The target is the hydrogenase maturation factor HypA, a bacterial protein.

Target sequence, numbered sequentially: MHEASIVQSLIDLVRENVPEGSRVRKVHVRVGLLTGISPDSMQFYFEILREGTPCEEADLAVALEPLKAECESCGRQMMLDEPLWLCPHCGGSRLRFANGDELNLSSIEVEDGENLHA

Starting nanobody (VHH), also numbered sequentially along the chain: QVQLQESGGGLVQPGGSLRLSCAASGLISVVNSMSWYRQAPGKERELVATTKALSSGTQYADSVKGRFTISRDNAKNTVSLQMNSLKPEDTAVYYCNLKESTIIGSTDYWGQGTQVTVSS

In silico complex, binder last:
Amino acid sequence: MHEASIVQSLIDLVRENVPEGSRVRKVHVRVGLLTGISPDSMQFYFEILREGTPCEEADLAVALEPLKAECESCGRQMMLDEPLWLCPHCGGSRLRFANGDELNLSSIEVEDGENLHA
Amino acid sequence: QVQLQESGGGLVQPGGSLRLSCAASGLISVVNSMSWYRQAPGKERELVATTKALSSGTQYADSVKGRFTISRDNAKNTVSLQMNSLKPEDTAVYYCNLKESTIIGSTDYWGQGTQVTVSS
Repeated sequence: MHEASIVQSLIDLVRENVPEGSRVRKVHVRVGLLTGISPDSMQFYFEILREGTPCEEADLAVALEPLKAECESCGRQMMLDEPLWLCPHCGGSRLRFANGDELNLSSIEVEDGENLHA
Repeated sequence: QVQLQESGGGLVQPGGSLRLSCAASGLISVVNSMSWYRQAPGKERELVATTKALSSGTQYADSVKGRFTISRDNAKNTVSLQMNSLKPEDTAVYYCNLKESTIIGSTDYWGQGTQVTVSS
């Protein structure tokens, strides 16, 4: 999924779910490492696509979720800050990932309204 | 991941009241709806009431309008169903449902159910 269309979907999701006439201050998203999505690209498209929406003056905060992995060869469990396909402990090629596809709207901060946190 | 804890079921006489509660933990998205469903013996599960985290929109089945009230506490991620003027036909297992929406799709989570019995 291309970052521009992801950011458009995010802005649409926010617009559909805040009170009419709201001004959004900040949007927090969590992004999985296996999505291949660049936080910098999301920031770039957010600044372009937010015009004329409740997010027009909002900041976007993008957090990359650590990748939870288990090596099927040696049995070790690990948290990774980047995707690896070889086990760093034993060199095995059978890493199983428990997550990595996150694309979650984790909180919305609204000017003069209720802030929402997941 | 997401866990739902239901409470408040029981046995009540016709015309009585009960309050169901469901607390959600482990949520990852602020875009979600919490709903109550019910299933009577031999019948399909049906929607009773629903509400959303981000808006005040609520919806009710026609059979419960005016008698049941759904409410939500966003700080606790808890939904309640106030059931008044209960009738024998309200007898069912009541299930809490949470639909959590992400940018690319949604996932349903279900509670274990709580029995409501309205007996004359």

Every structure and every outcome below is a prediction model's reading of the interface; none of it has been measured in a laboratory.

The first mutant carries L27G + A53S + I103L. In the starting nanobody, L27 in CDR1 lightly contacts target A118, and A53 in CDR2 lightly contacts target L116. I103 in CDR3 is more deeply engaged: it packs against target S9, L10 and L103 and pairs backbone to backbone with L103. With L27G + A53S + I103L, predicted binding comes out about equal to that of the starting design, which remains the current lead. L103 of the binder keeps the backbone pairing and now packs against target I6, L10, V29 and L103, while G27 grazes R30 and N104 and S53 has no steady contact. Leucine and isoleucine are similar in size and equally apolar, which probably explains why the CDR3 contact survives.

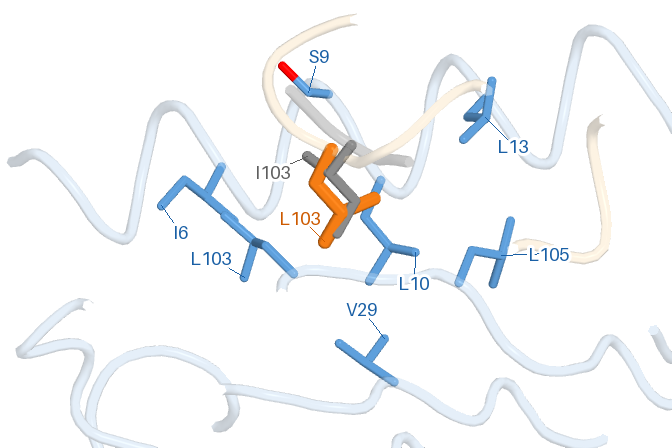
Close-up of I103L, with the old side chain in gray, the new one in orange and target residues including I6, L10, V29 and L103 in blue. In every panel, a dashed line is a polar contact in that particular model; some don't hold up in repeat predictions, and the text doesn't count them.

The next mutant, S55A, changes a CDR2 serine that only grazes target N17. The predicted binding outcome for S55A, with the current lead as the point of comparison, is a wash, and the lead stands. A55 touches N17 just as lightly. Elsewhere, the hydrogen bond from the side chain of binder S29 to the backbone of target L105 disappears from the model. A small side chain replaces another small one at a spot with little contact, so little change is to be expected.

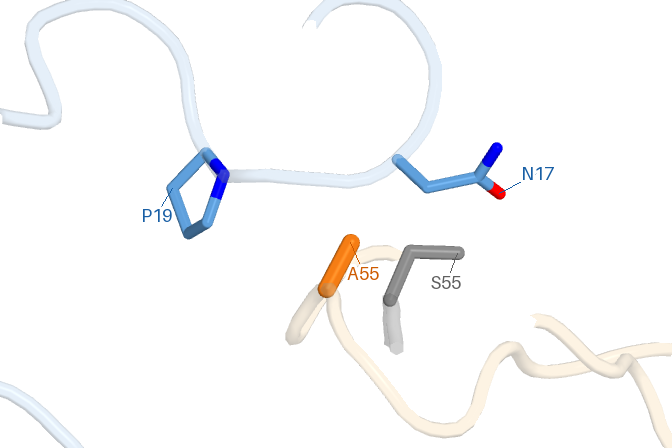
Close-up of S55A beside target N17 and P19.

T102Q follows, in CDR3. T102 makes light contact with target L13, L103 and N104. Predicted affinity for the target after T102Q is unchanged, and the lead is kept. Q102 grazes the same three residues. Its neighbor I103 gains packing on target V29 and N104, while V30 loses its contact with S107. Both side chains are polar and uncharged, and neither is more than a peripheral contact, which likely accounts for the tolerance.

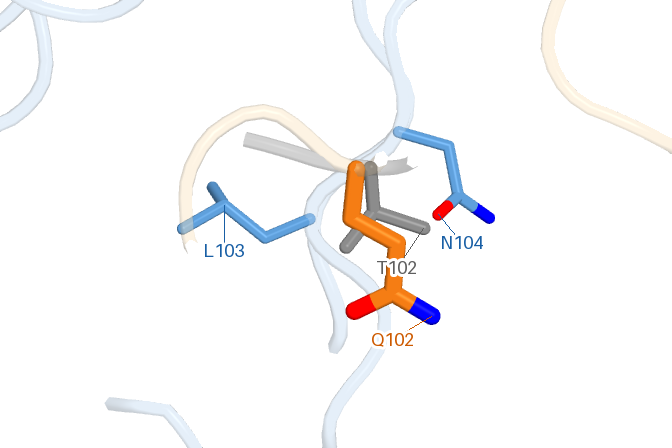
Close-up of T102Q beside target L103 and N104.

The next mutant combines V31F + L54E. V31 in CDR1 packs against target L13, N17 and L105; L54 in CDR2 packs against N17 and L116. The affinity conferred by V31F + L54E is predicted to trail that of the current lead, so neither substitution is carried forward. The model does not settle on a placement for this mutant, and no new contacts can be read. An acidic group in place of an apolar one at position 54 is a plausible cause, but the larger F31 may contribute, and the pair cannot be separated here.

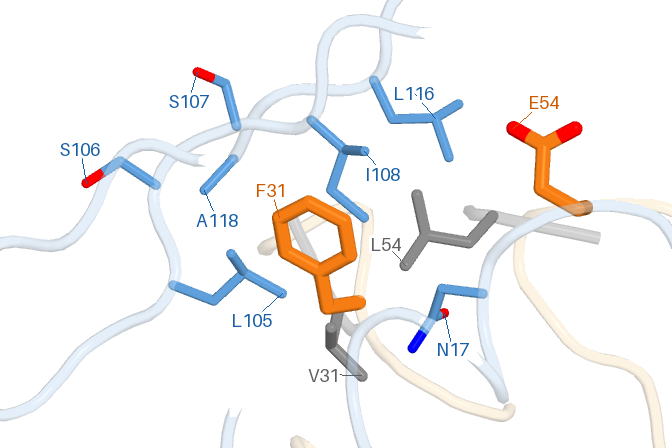
Close-up of V31F and L54E, with target residues including N17, L105, I108 and L116.

S29Y + V31Y places two tyrosines in CDR1. S29 makes its side-chain hydrogen bond to the backbone of target L105, and V31 packs against L13, N17 and L105. With S29Y + V31Y, binding is predicted to come out far weaker than for the current lead, which is retained. Again the model offers no dependable placement. Both new side chains are much larger than the ones they replace, and crowding is a reasonable guess, though which tyrosine matters more is unknown.

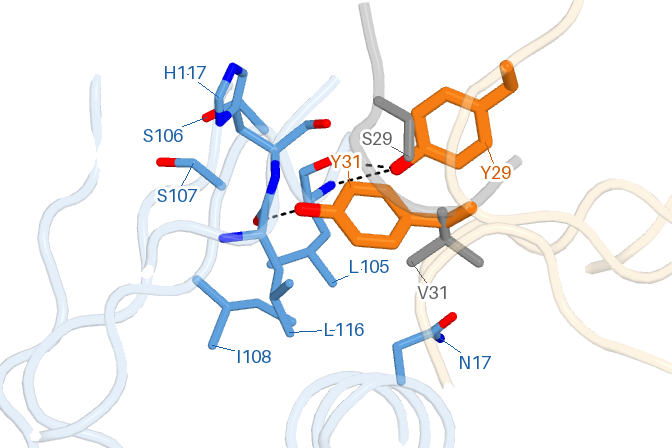
Close-up of S29Y and V31Y, with target residues including N17, L105, I108 and L116.

V30M addresses the residue between those two. V30 pairs backbone to backbone with target L105 and packs against a broad set: L105, S106, S107, I108, L116, H117 and A118. The predicted binding outcome for V30M, with the current lead as the point of comparison, is a wash, and the lead does not change. M30 only grazes S106, H117 and A118, while I103 gains packing on N104. The contacts do not explain why so much can be lost at position 30 at no apparent cost.

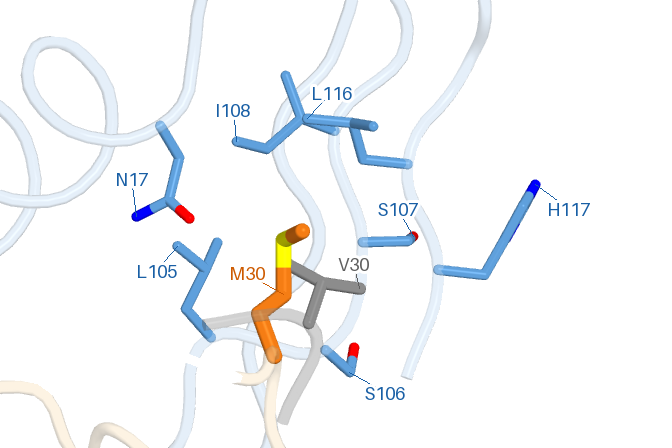
Close-up of V30M, with target residues including L105, S106, I108 and L116.

S55F + S56G returns to CDR2. S55 barely reaches target N17, and S56 has no steady contact with the target. Predicted affinity after S55F + S56G is improved, and this double mutant becomes the current lead. F55 packs against target N17, V18, P19, I108 and V110, whereas G56 still touches nothing. The side chain of K52 now hydrogen-bonds to the backbone of E16, and I103 adds V29 and N104. In exchange, S29 loses its hydrogen bond to L105, and V30 loses both its backbone pairing and its packing there. A large aromatic ring among mostly apolar target residues is the likely source of the gain, although the share owed to S56G is not isolated.

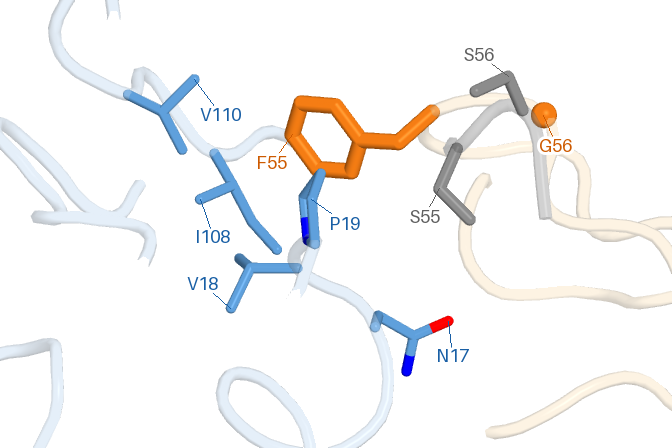
Close-up of S55F and S56G, the old binder laid onto the new pose, with target N17, V18, P19, I108 and V110.

L54P is made on that lead, where L54 packs against target I108. The affinity conferred by L54P is predicted to trail that of the current lead, and the leucine stays. P54 packs against N17 and L116 instead. V30 recovers its backbone pairing and packing with L105, and L27 packs on R30, but the K52 hydrogen bond to E16, the V31 packing on L105 and the F55 packing on N17 are all lost. Proline is rigid, so it may disturb the way CDR2 presents its neighbors.

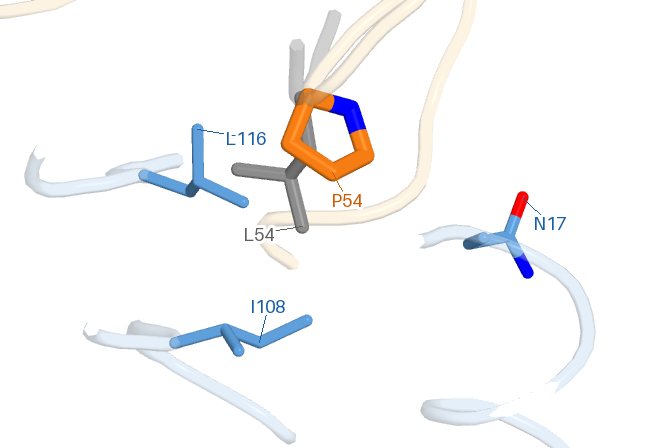
Close-up of L54P beside target N17, I108 and L116.

V30I + V31N + K52N changes three positions at once. In the lead, V30 packs against target S106, V31 against L13 and L105, and K52 hydrogen-bonds to the backbone of E16. With V30I + V31N + K52N, predicted binding comes out far weaker than for the current lead, which is unchanged. The model finds no reliable arrangement. Polar N31 in place of an apolar contact and the shorter, uncharged N52 in place of lysine are both possible causes, but the three substitutions cannot be told apart.

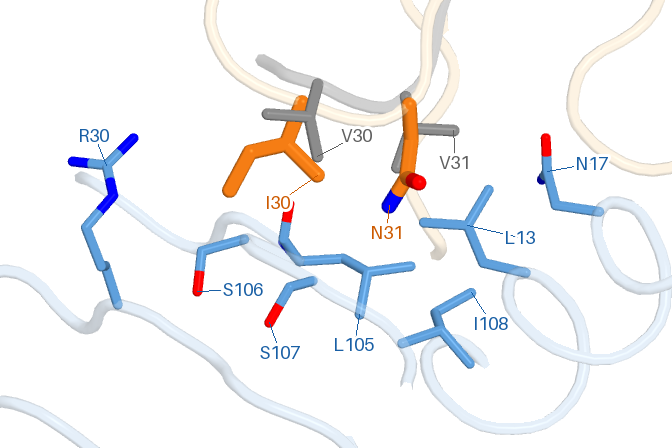
Close-up of V30I and V31N, laid onto the earlier design's pose, with target residues including L13, L105 and S106.

K52I + F55S alters two CDR2 residues: K52, with its hydrogen bond to the backbone of target E16, and F55, with its packing on N17, V18, P19, I108 and V110. The predicted binding outcome for K52I + F55S, measured against the current lead, is a loss, and both original residues are kept. I52 merely grazes N17, and S55 packs only on V18 and P19. L54 picks up N17 and L116, and V30 picks up A118. The likely reason is that isoleucine cannot make the side-chain hydrogen bond and serine is too small to replace the ring, in proportions that remain unknown.

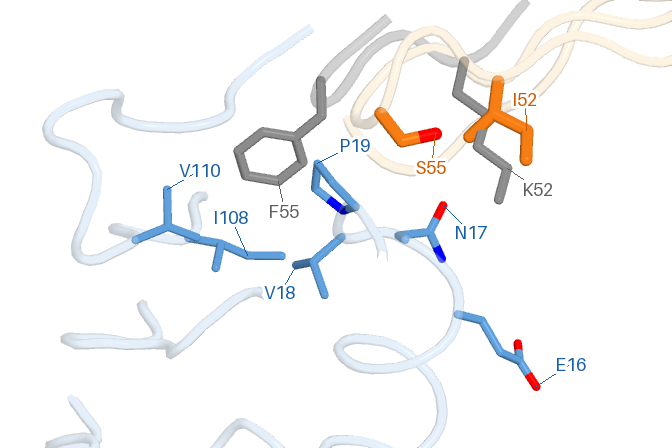
Close-up of K52I and F55S beside target E16, N17, V18, P19, I108 and V110.

V31I is a single, conservative substitution at the CDR1 position that packs against target L13 and L105. Predicted affinity for the target after V31I is reduced, and V31 remains in the lead. I31 packs against L13, N17 and L105, one residue more than before. S29 and V30 regain their hydrogen bonds to L105 and I28 packs on N104, but K52 loses its bond to E16 and I103 its packing on N104. The local contacts alone do not explain the result; the slightly larger side chain may shift the rest of the interface.

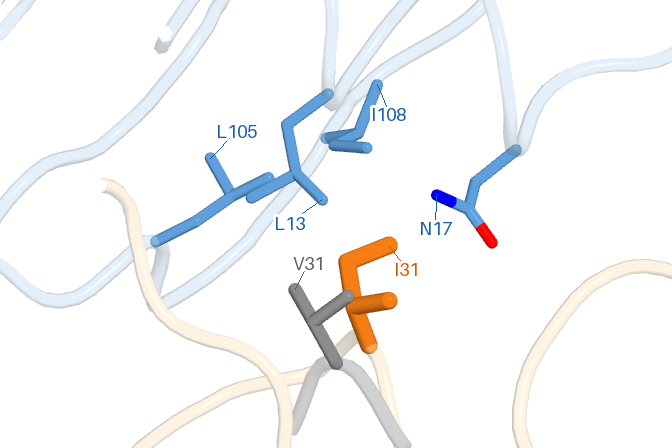
Close-up of V31I beside target L13, N17, L105 and I108.

F55D + S101N pairs the CDR2 aromatic, packed on target N17, V18, P19, I108 and V110, with a CDR3 serine that lightly contacts L13. The affinity conferred by F55D + S101N is predicted to trail that of the current lead, which carries on unaltered. D55 makes no steady contact, and N101 still only grazes L13. The K52 bond to E16 is lost as well, along with V31 packing on L105 and I103 packing on N104. A small charged group is poorly suited to a mostly apolar surface, which makes F55D the more probable cause, though S101N is not tested alone.

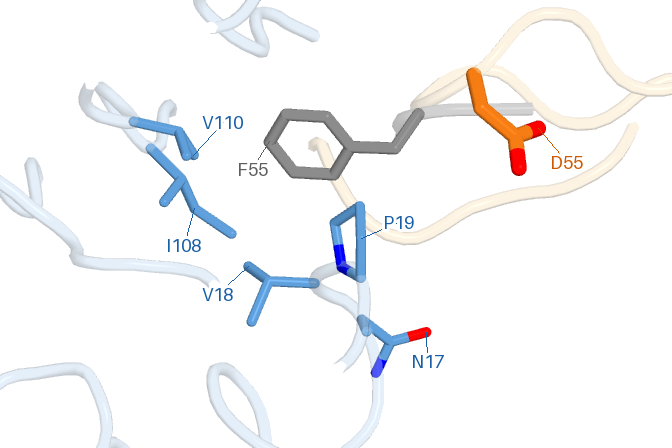
Close-up of F55D beside target N17, V18, P19, I108 and V110.

I103M tests the center of the CDR3 contact. I103 packs against target I6, S9, L10, V29, L103 and N104 and pairs backbone to backbone with L103. With I103M, binding is predicted to come out far weaker than for the current lead, and the isoleucine is kept. Yet M103 retains most of the packing and the backbone pairing, and its backbone adds a hydrogen bond to S9. The only loss elsewhere is V31 packing on L13. These contacts do not account for so large a drop; methionine's longer, more flexible side chain may simply fit less well.

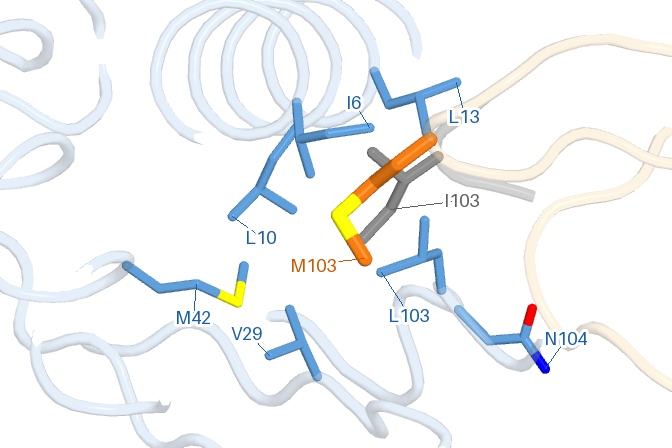
Close-up of I103M, with target residues including I6, L10, V29, L103 and N104.

V30I + K52L + F55S touches three residues already described: V30 on target S106, K52 bonded to the backbone of E16, and F55 on N17, V18, P19, I108 and V110. The predicted binding outcome for V30I + K52L + F55S, set against the current lead, is a large loss, and none of the three is adopted. No confident placement emerges. Removing the lysine's hydrogen-bonding group and the aromatic ring together is a likely contributor, with the role of V30I unresolved.

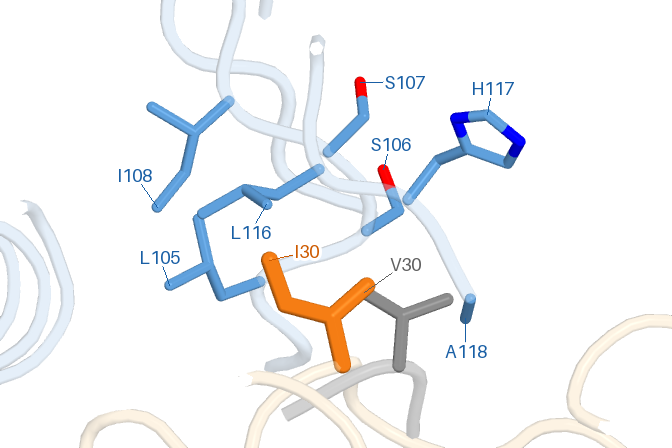
Close-up of V30I, with target residues including L105, S106, I108 and L116.

K52R isolates the lysine, whose side chain hydrogen-bonds to the backbone of target E16. Predicted affinity for the target after K52R is reduced, so K52 stays. R52 packs against N17 but no longer bonds to E16. Both residues are positively charged, so charge alone seems insufficient; the lost hydrogen bond is the likelier reason.

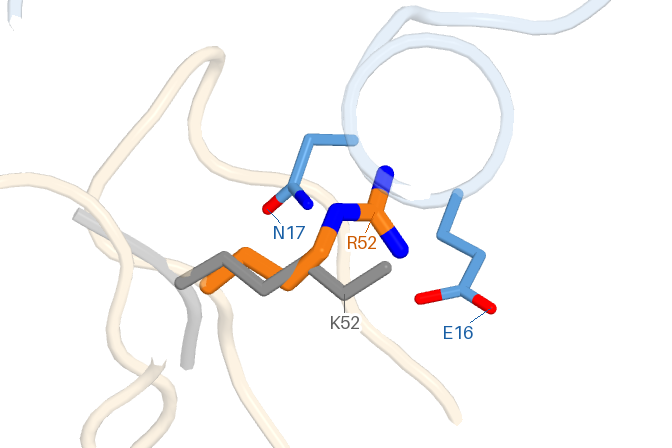
Close-up of K52R beside target E16 and N17.

V30T + G57L + E100D spans three loops' worth of different surroundings: V30 packs against target S106, while G57 in CDR2 and E100 in CDR3 have no steady contact. The affinity conferred by V30T + G57L + E100D is predicted to exceed that of the current lead, and the triple mutant takes its place. T30 still packs on S106 and D100 still touches nothing, but L57 now packs against N17, V18 and P19. New apolar contact from L57 is the most visible change and a likely reason, though the three substitutions are not separated.

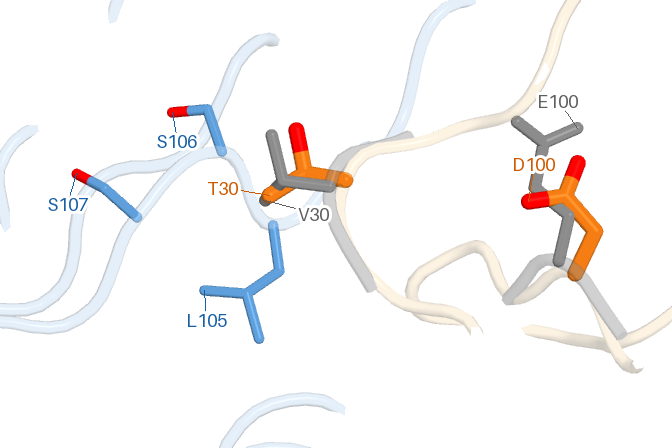
Close-up of V30T and E100D beside target L105, S106 and S107.

L54K revisits the CDR2 leucine, which in the new lead packs against target N17 and I108. With L54K, predicted binding comes out far weaker than for the current lead, and L54 is retained. K54 makes no steady contact with the target. A charged side chain in place of an apolar one probably forfeits the packing on I108.

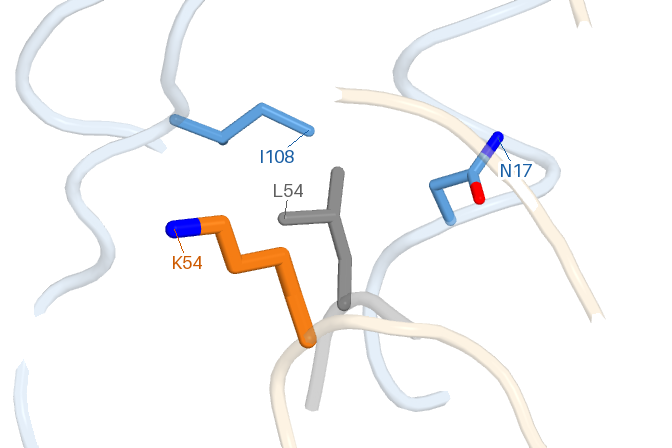
Close-up of L54K beside target N17 and I108.

S29L replaces a CDR1 serine that, in this lead, only grazes target N104. The predicted binding outcome for S29L, with the current lead as the point of comparison, is a gain, and the mutant becomes the lead. L29 also only grazes N104, while F55 adds packing on L116. The direct contacts explain little; greater apolar character in CDR1 may help indirectly.

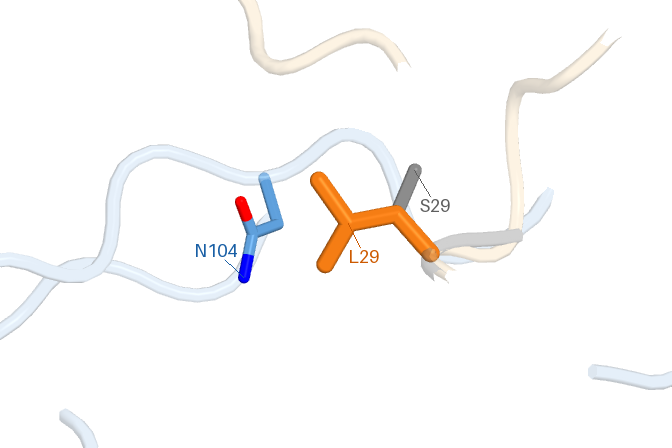
Close-up of S29L beside target N104.

This mutant is the overall best of the series, with predicted binding far stronger than that of the starting nanobody. It carries S29L, V30T, S55F, S56G, G57L and E100D.

Final nanobody: QVQLQESGGGLVQPGGSLRLSCAASGLILTVNSMSWYRQAPGKERELVATTKALFGLTQYADSVKGRFTISRDNAKNTVSLQMNSLKPEDTAVYYCNLKDSTIIGSTDYWGQGTQVTVSS

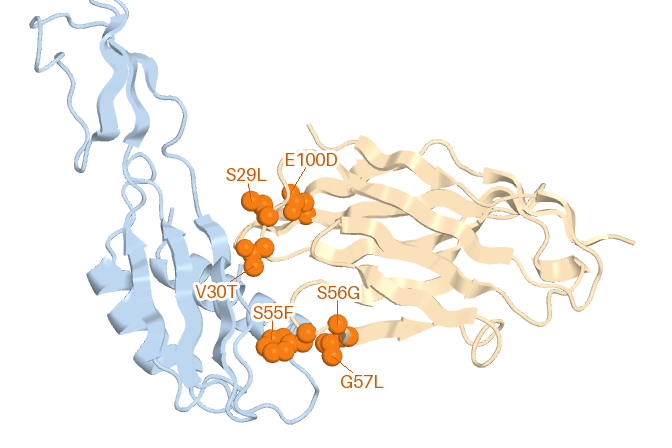
The whole final complex, target in pale blue and binder in pale orange, with the side chains that differ from the start as orange spheres.

Taken together, the predictions favor a binder that meets HypA with apolar side chains from all three CDRs, supported by a few hydrogen bonds. In CDR2, position 55 favors a large aromatic residue against target V18, P19, I108, V110 and L116; serine and aspartate there appear only in weaker mutants, always alongside other substitutions. Position 54 favors leucine, against N17, I108 and L116: proline and lysine each cost predicted affinity on their own, and glutamate does so in company. Leucine at position 57 adds contact with N17, V18 and P19, but its benefit is seen only together with two other changes. Position 52 favors lysine, whose side chain bonds to the backbone of E16; even arginine is predicted to be worse.

In CDR3, I103 anchors the contact with I6, S9, L10, V29, L103 and N104. Methionine is strongly disfavored there, whereas leucine passes without loss in a triple mutant of the starting design. I104 packs on M1 and L103 and is never varied. In CDR1, position 31 favors valine against L13 and L105: isoleucine alone is worse, and phenylalanine, tyrosine and asparagine occur only in weaker combinations. Position 30 is more forgiving, accepting methionine and, within a favorable triple mutant, threonine. Leucine at position 29 is a gain by itself, while tyrosine there is seen only in a poor double mutant.

What the predictions disfavor most clearly is a charged side chain at position 54, the loss of the lysine at 52, and alteration of the well-packed residues at 31 and 103, where even a similar apolar side chain can be costly. Contact lists alone do not foresee every such result.